The target is peptide deformylase from a Planctomycetota bacterium.

Target sequence: MDVVQYPGPVLRRGGKKVESFGPDLSRLAEQMLETMYSSKGVGLAAPQVGVELDLLVFNPSGDPEDRSGERVLVNPELLERKGKEFGEEGCLSFPGLYADVERAVTVAIRFQDLQGAVHEERLTDFVARIVQHEIDHLRGVLFVDRLSSVEKLRVRTRLLEMEERVPAPSRGQARA

Starting minibinder sequence: DEDDNSYRYAQMMARRVQRRFRNGRGLKSREEYRAYRQFRRYFRLFRRSKNKRARRRFYRLLFKAFTVLFGTPKF

Predicted starting complex, target first:
């Protein structure tokens, strides 16, 4: 699958709740994991591949040869946030752009697995950062929306260049 | 297992570092070599820590070293 580049409109539409759990959802999640690995990412949200579903995948190692860290979260929700820490983030939809983003250090989340079973989990540090970033995508929120004023100024020229660049290789169509 | 997600993810990072840079192979700069040594040092300290605050500090340090080796992660 191709990764949607900023300012692709689907990135702002986000996702919708998944109500059907079956082979098609599992196939999508696997395709997203493969896309994540081939793009050398540690996380990916469905809007980043043009799919408007509340689905995210991640593997904190980013290593396709160590799939023990793979996670698939369906319909995730942040329940609690604790602590704050700045950390450098990049995004597969913003090639070459990195900035410091303040995130919660610990989060409590609720989500469903690919069979629809509900889980709750506490995540910390880097994994918490990944999940907060990916849940934002499901809400049409991009990491550049969360930058300090200083960081926004630092990256402003790069963002303007992305907004005016030639179309991406894959063609998205506006929905009627 | 249940309260040690950071331990599980530190182990994943360690396996990737070991696979990519076995016995120091594949390091391309002095900065990478320092980061490789720092990662191994902080990973050992992380594993030995009995204090949660210290474990979190060492986790952050080993993660910083990891990003020198593999770049800032793309989310």
């Amino acid at each position: 699958m191709d990764v949607v580049q900023y300012p692709g409109p689907v990135l702002r539409r986000g996702g919708k709740k998944v109500e059907s759990f079956g082979p098609d959802l599992s196939r999508l999640a696997e395709q997203m994991l493969e896309t994540m690995y081939s793009s050398k990412g540690v996380g990916l949200a469905a809007p980043q591949v043009g799919v408007e579903l509340d689905l995210l995948v991640f593997n904190p190692s980013g290593d396709p040869e160590d799939r023990s860290g793979e996670r698939v979260l369906v319909n995730p929700e942040l329940l609690e946030r604790k602590g704050k820490e700045f950390g450098e983030e990049g995004c597969l939809s913003f090639p070459g752009l990195y900035a410091d983003v303040e995130r919660a250090v610990t989060v409590a989340i609720r989500f469903q697995d690919l069979q629809g079973a509900v889980h709750e989990e506490r995540l910390t540090d880097f994994v918490a950062r990944i999940v907060q970033h990916e849940i934002d995508h499901l809400r049409g929120v991009l990491f550049v929306d969360r930058l300090s004023s200083v960081e926004k100024l630092r990256v402003r020229t790069r963002l303007l260049e992305m907004e005016e660049r030639v179309p991406a290789p894959s063609r998205g169509q506006a929905r009627a | 297992d249940e309260d040690d997600n950071s331990y599980r993810y530190a182990q994943m990072m360690a396996r990737r570092v070991q696979r990519r840079f076995r016995n120091g192979r594949g390091l391309k700069s002095r900065e990478e070599y320092r980061a490789y040594r720092q990662f191994r040092r902080y990973f050992r300290l992380f594993r030995r820590s009995k204090n949660k605050r210290a474990r979190r500090r060492f986790y952050r340090l080993l993660f910083k070293a990891f990003t020198v080796l593999f770049g800032t992660p793309k989310f």

Every structure and binding outcome here is a computed prediction, with no measurement behind it.

## Step 1: positions 16 and 19

What happens to affinity for the target when R16→L/R19→Y is introduced into the binder?

Prediction: Affinity falls, and the starting design remains the parent. In the binder's first helix, R16 hydrogen-bonds to the backbone of target S61 and rests against D63, while R19 forms salt bridges with target D63 and E65. The variant cannot be placed reliably, plausibly because neutral side chains suit this acidic loop less well.

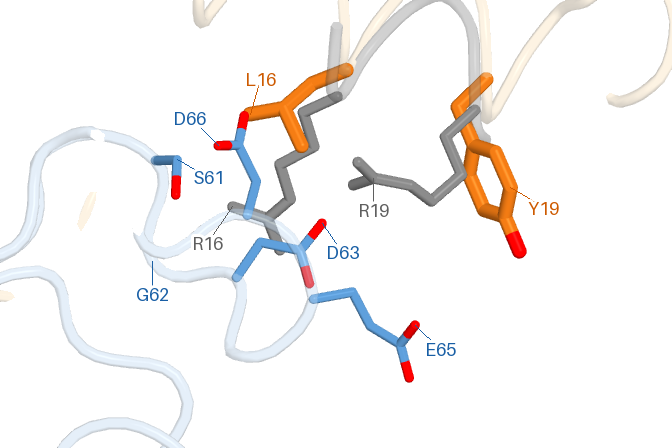
R16→L/R19→Y near target S61, D63 and E65, with old side chains gray, new ones orange and target residues blue. Each close-up shows one of several predicted models, with close polar atoms joined by dashes; the description keeps to bonds found in a majority of the models.

## Step 2: positions 8, 12 and 75

Is the R8→Q/M12→Q/F75→V variant affinity-enhancing, affinity-reducing or neutral?

Prediction: Neutral, so the parent stays. In the first helix, Q8 loses arginine's hydrogen bond to the target's S68 backbone, while Q12 trades packing on S61 and G69 for a bond to S68. At the binder's tip, V75 keeps phenylalanine's backbone bond to target G90 and most of its packing, including I130 and H133. An aromatic ring seems dispensable there.

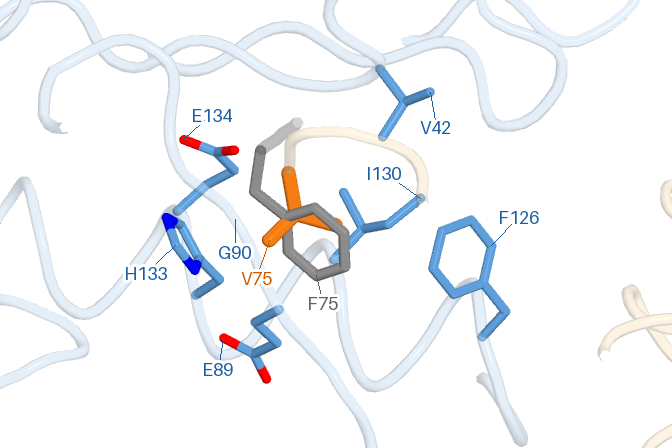
F75→V among target V42, G90, F126, I130 and H133.

## Step 3: positions 8, 56 and 63

Is this binder improved by R8→N/R56→Y/F63→Y?

Prediction: It appears not; little changes, and the parent stays. N8 loses hold of target S68. In the third helix, Y56 swaps a salt bridge with target D125 for a hydrogen bond to E85, and Y63 only grazes target F126, where phenylalanine packed. Binder S6 gains a hydrogen bond to D125, which may offset the losses.

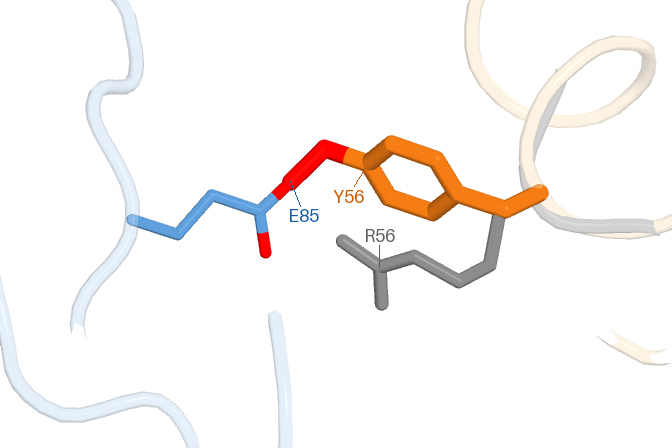
R56→Y beside target E85, with the old binder laid onto the new pose.

## Step 4: positions 15, 60 and 73

Is R15→L/R60→K/P73→G predicted to strengthen or weaken binding?

Prediction: It weakens binding and is dropped. In the parent, R15 pairs with target D66 and hydrogen-bonds to S68, R60 pairs with target E85, and P73 in the binder's tail lies against target V42 and F126. The variant has no dependable pose to inspect. Lysine keeps its charge, so the likelier causes are leucine's lack of one and glycine's flexibility.

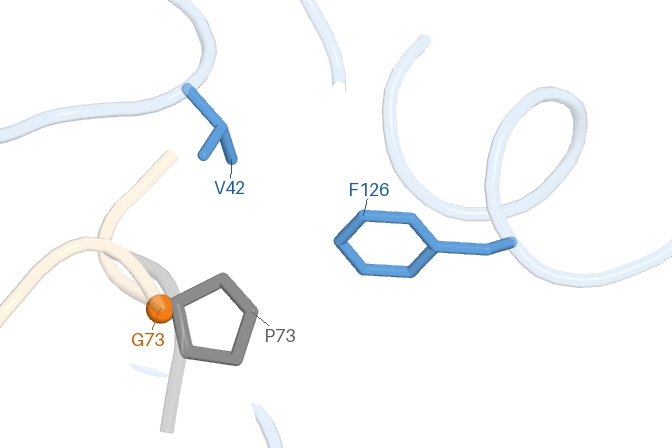
P73→G beside target V42 and F126.

## Step 5: positions 12 and 73

How does M12→R/P73→W change affinity for the target?

Prediction: It probably lowers it sharply, and the parent stays. M12 packs against target S61 and G69, and P73 against V42 and F126. Both replacements are bulkier, and tryptophan also removes proline's constraint on the tail. With no trustworthy placement for the variant, neither edit can be singled out.

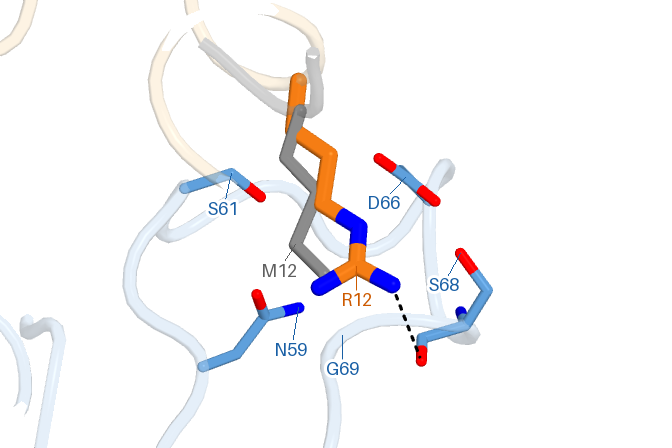
M12→R near target S61, D66, S68 and G69.

## Step 6: positions 60 and 72

Does the R60→K/T72→K variant lose affinity for the target?

Prediction: No, it gains affinity and becomes the parent. K60 keeps arginine's salt bridge with target E85. In the tail, K72 still packs against target E88 and Y98, but turns threonine's hydrogen bond to E88 into a salt bridge. That added charge pairing is a plausible source of the gain, though the edits come together.

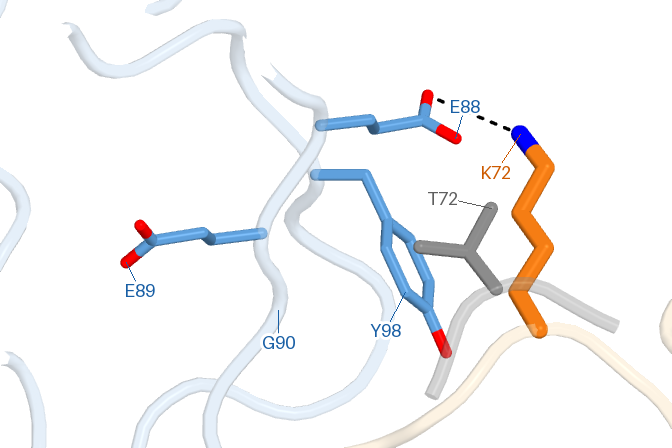
T72→K beside target E88 and Y98.

## Step 7: positions 12 and 67

What happens to affinity when M12→Q/T67→V is introduced?

Prediction: Affinity holds steady, and the parent stays. M12 rests on target G69, whereas Q12 only brushes the surrounding loop. Binder position 67, in the third helix, has no lasting target contact as threonine or valine. Methionine's packing apparently contributes little.

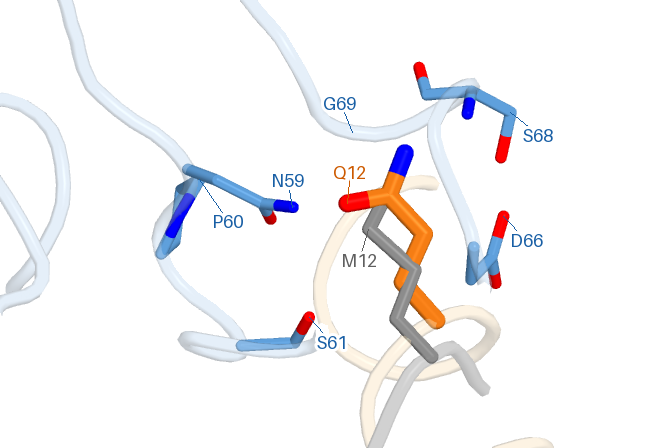
M12→Q beside target N59, S61, S68 and G69.

## Step 8: positions 8 and 19

Is the R8→K/R19→W variant affinity-enhancing, affinity-reducing or neutral?

Prediction: Affinity-reducing, so it is dropped. In this parent, R8 sits near the like-charged target R71, while K8 just reaches S68. W19 gives up arginine's salt bridges with target D63 and E65 and finds no stable contact instead. Position 8 has tolerated earlier changes, so the lost bridges are the likelier cause.

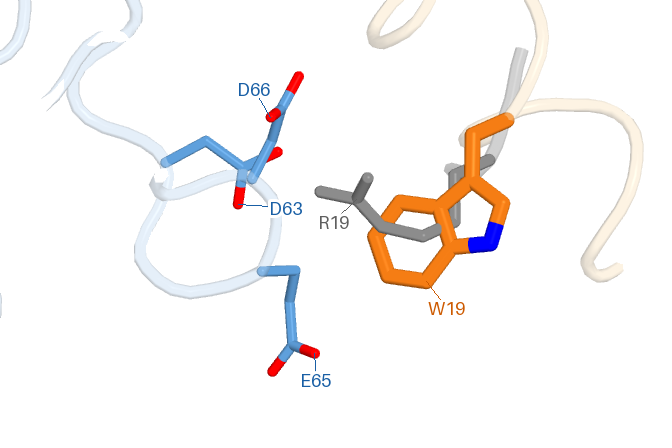
R19→W near target D63, E65 and D66.

## Step 9: positions 2, 66 and 75

Is this binder improved by E2→D/F66→R/F75→M?

Prediction: It appears so, by a large margin, and this variant becomes the parent. Near the binder's N-terminus, D2 reaches target T124, which glutamate did not, and binder N5 and S6 gain hydrogen bonds to T124, with S6 also bonding to D125. In the third helix, F66 skimmed target S61, and R66 has no steady partner.

M75 keeps phenylalanine's backbone bonds to target G90 and L92 and its packing on E89, F126, R129, I130 and H133. Flexible methionine may fit this pocket more comfortably, or the new N-terminal bonds may matter more; no edit is tested alone.

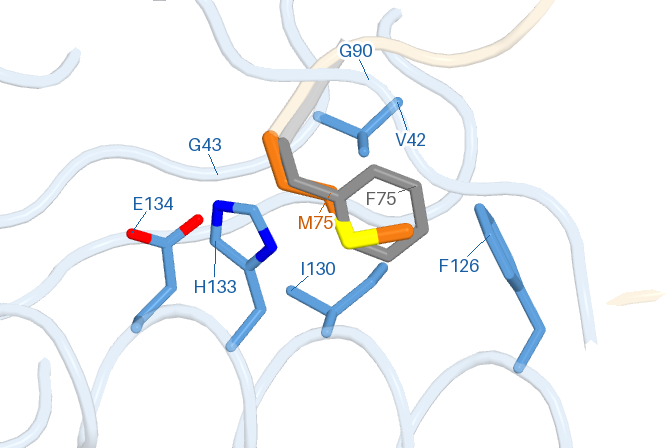
F75→M among target G90, F126, I130 and H133.

## Step 10: positions 5 and 63

Is N5→S/F63→H predicted to strengthen or weaken binding?

Prediction: It strengthens binding, giving a new parent. Like asparagine, S5 hydrogen-bonds to target T124 and packs against L123 and V127. H63 lies on target F126, as phenylalanine did. The differences appear elsewhere: binder Y59 gains packing and a hydrogen bond with F126, R66 bonds to the target's P60 backbone, and D2 lets go of T124. The smaller side chains may let the helices settle more closely.

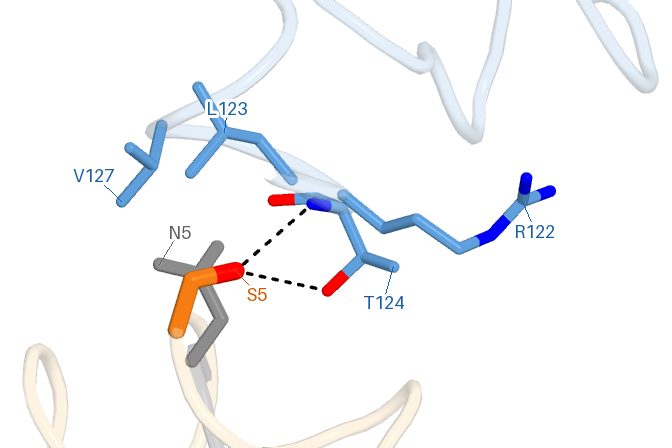
N5→S beside target L123, T124 and V127.

## Step 11: positions 16 and 75

How does R16→E/M75→E change affinity for the target?

Prediction: It probably lowers it greatly, and the parent stays. E16 loses arginine's bond to the target's S61 backbone and puts a negative charge beside D63. E75 stays in the pocket but loses methionine's backbone bond to target L92, and brings a carboxylate near E89. Charge repulsion could hurt at either site. Binder Y59 also loses its packing on target F126.

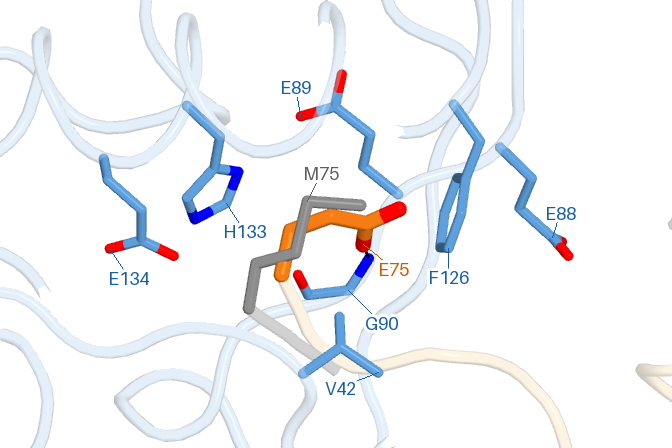
M75→E among target E88, E89, H133 and E134.

## Step 12: positions 15 and 74

Does the R15→K/K74→Y variant lose affinity for the target?

Prediction: No, affinity is preserved, and the parent stays. K15 keeps the salt bridge with target D66 but not the hydrogen bond to S68. In the tail, Y74 retains the backbone bond to target V42 and packing on L92 and Y98, exchanging lysine's contacts with S39 and K40 for G90, C91, P95 and G96. Binder M75 loses its bond to L92. Gains and losses seem to balance.

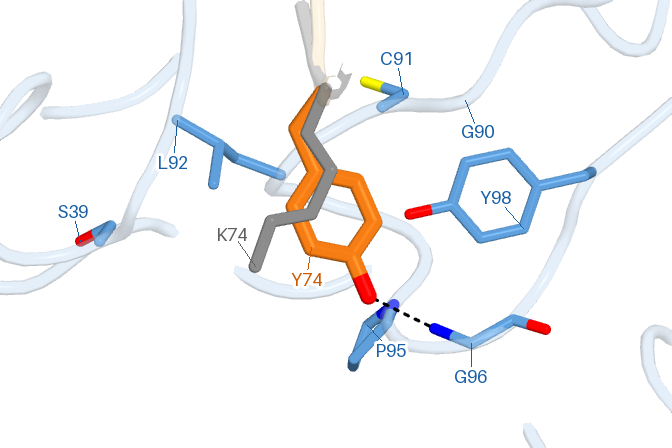
K74→Y near target S39, L92, P95 and Y98.

## Step 13: positions 56, 73 and 75

What happens to affinity when R56→Y/P73→W/M75→H is introduced?

Prediction: Affinity falls steeply, and the edits are dropped. Y56 replaces salt bridges to target E85 and D125 with a hydrogen bond and packing. W73 keeps proline's partners and also reaches target S61, while binder R66 loses its bonds to P60 and S61. H75 gains a backbone bond to target Q48 but loses methionine's packing on E89 and R129. P73→W features in both this steep drop and step 5, making it a suspect, though never isolated.

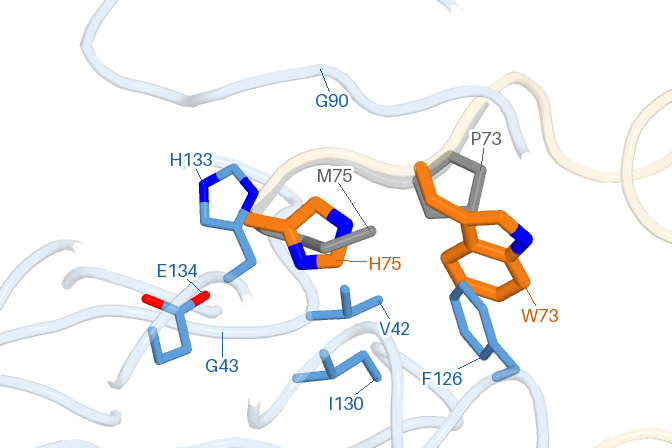
M75→H/P73→W among target V42, F126, I130 and H133.

## Step 14: positions 2 and 15

Is the D2→E/R15→K variant affinity-enhancing, affinity-reducing or neutral?

Prediction: Neutral, leaving the parent in place. D2 has no steady contact, and E2 merely skims target T106 and T124. K15 this time only grazes target D66, without arginine's salt bridge or its bond to S68. Those bonds appear dispensable, at least while the positive charge remains.

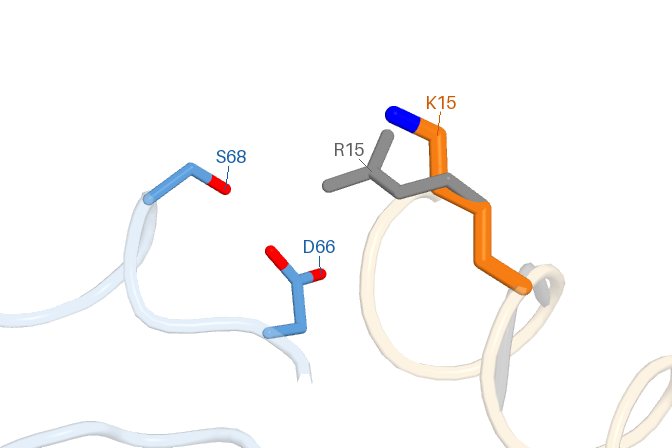
R15→K beside target D66 and S68.

## Step 15: positions 66 and 74

Is this binder improved by R66→E/K74→A?

Prediction: It appears not; binding worsens, and the parent stays. E66 loses arginine's hydrogen bonds to the backbone of target P60 and S61, as a carboxylate cannot donate them. A74 keeps the backbone bond to target V42 and packing on L92, but is too short for lysine's contacts with S39, K40 and Y98. Either loss could account for the decline.

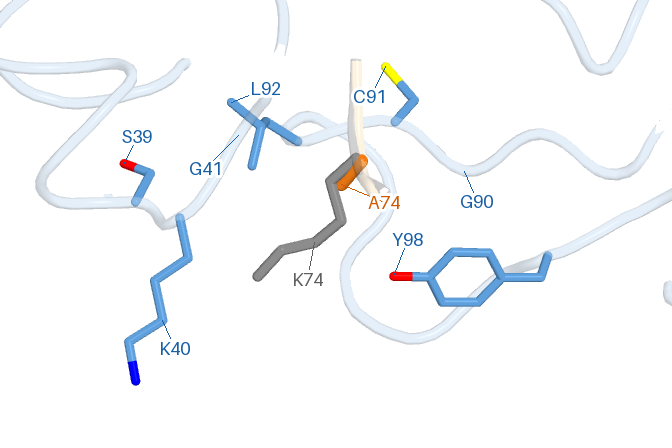
K74→A near target S39, K40, L92 and Y98.

## Step 16: positions 12 and 60

Is M12→E/K60→R predicted to strengthen or weaken binding?

Prediction: Neither; binding stays about the same, and the parent is kept. E12 makes only glancing contacts where methionine packed against target P60, S61 and G69, again suggesting a tolerant position. R60 pairs with target E85 just as lysine does.

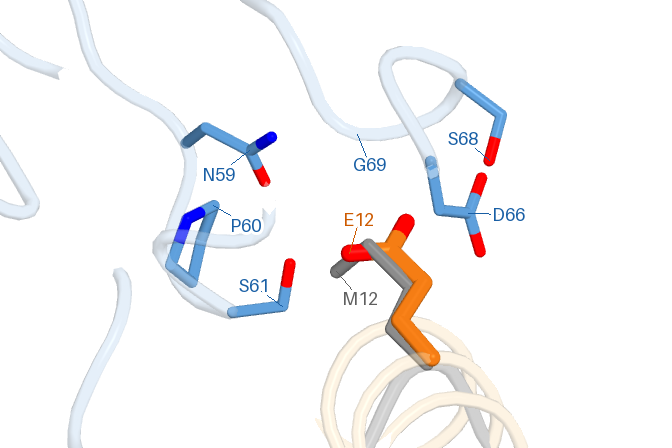
M12→E near target P60, S61, D66 and G69.

## Step 17: positions 2 and 56

How does D2→F/R56→K change affinity for the target?

Prediction: It probably leaves it unchanged, and the parent stays. Neither D2 nor F2 holds on to the target. K56 preserves arginine's salt bridges with target E85 and D125, so either positive side chain seems to serve.

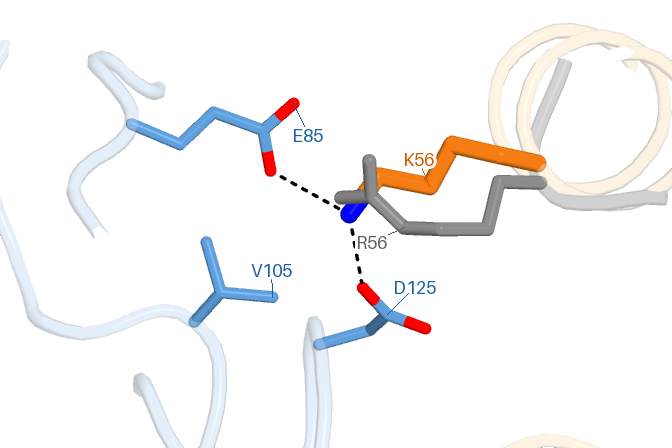
R56→K beside target E85 and D125.

## What the target wants

The best design is the parent from step 10, carrying E2→D/N5→S/R60→K/F63→H/F66→R/T72→K/F75→M. Its interface is modelled with confidence, and it is predicted to bind far better than the start.

Final sequence: DDDDSSYRYAQMMARRVQRRFRNGRGLKSREEYRAYRQFRRYFRLFRRSKNKRARRRFYKLLHKARTVLFGKPKM

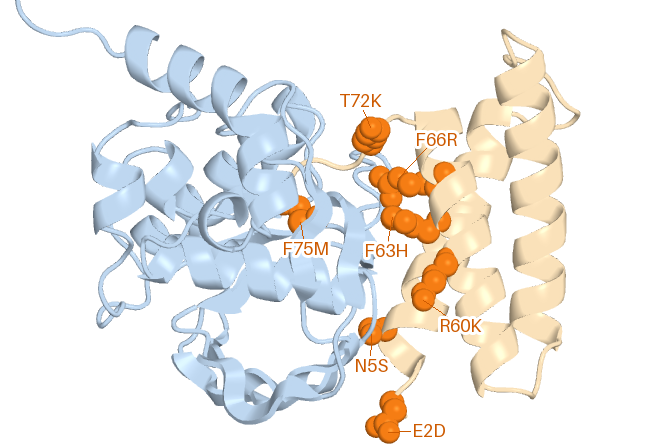
The final complex, with the target pale blue, the binder pale orange and side chains that differ from the start as orange spheres.

The predictions favor positive charges facing the target's acidic patches: binder R16 and R19 by target D63 and E65, arginine or lysine at 15 by D66 and at 56 and 60 by E85, and K72 by E88.

In the binder's tail, they favor proline at 73, a large side chain such as lysine or tyrosine at 74, and a hydrophobic residue at 75, methionine in the best design, against target I130 and H133. The tail's backbone bonds to target V42, G90 and L92. Elsewhere, binder S5 and S6 supply hydrogen bonds to target T124, the rings of Y59 and H63 cover target F126, and R66 donates bonds to the target's P60 and S61 backbone.

Binder positions 2, 8 and 67 look tolerant, and 12 accepts glutamine or glutamate. The predictions disfavor variants that remove the positive charge at 16 or 19, replace P73, put glutamate or histidine at 75, or combine glutamate at 66 with alanine at 74. All of these edits come in combinations, so their individual effects remain inferences.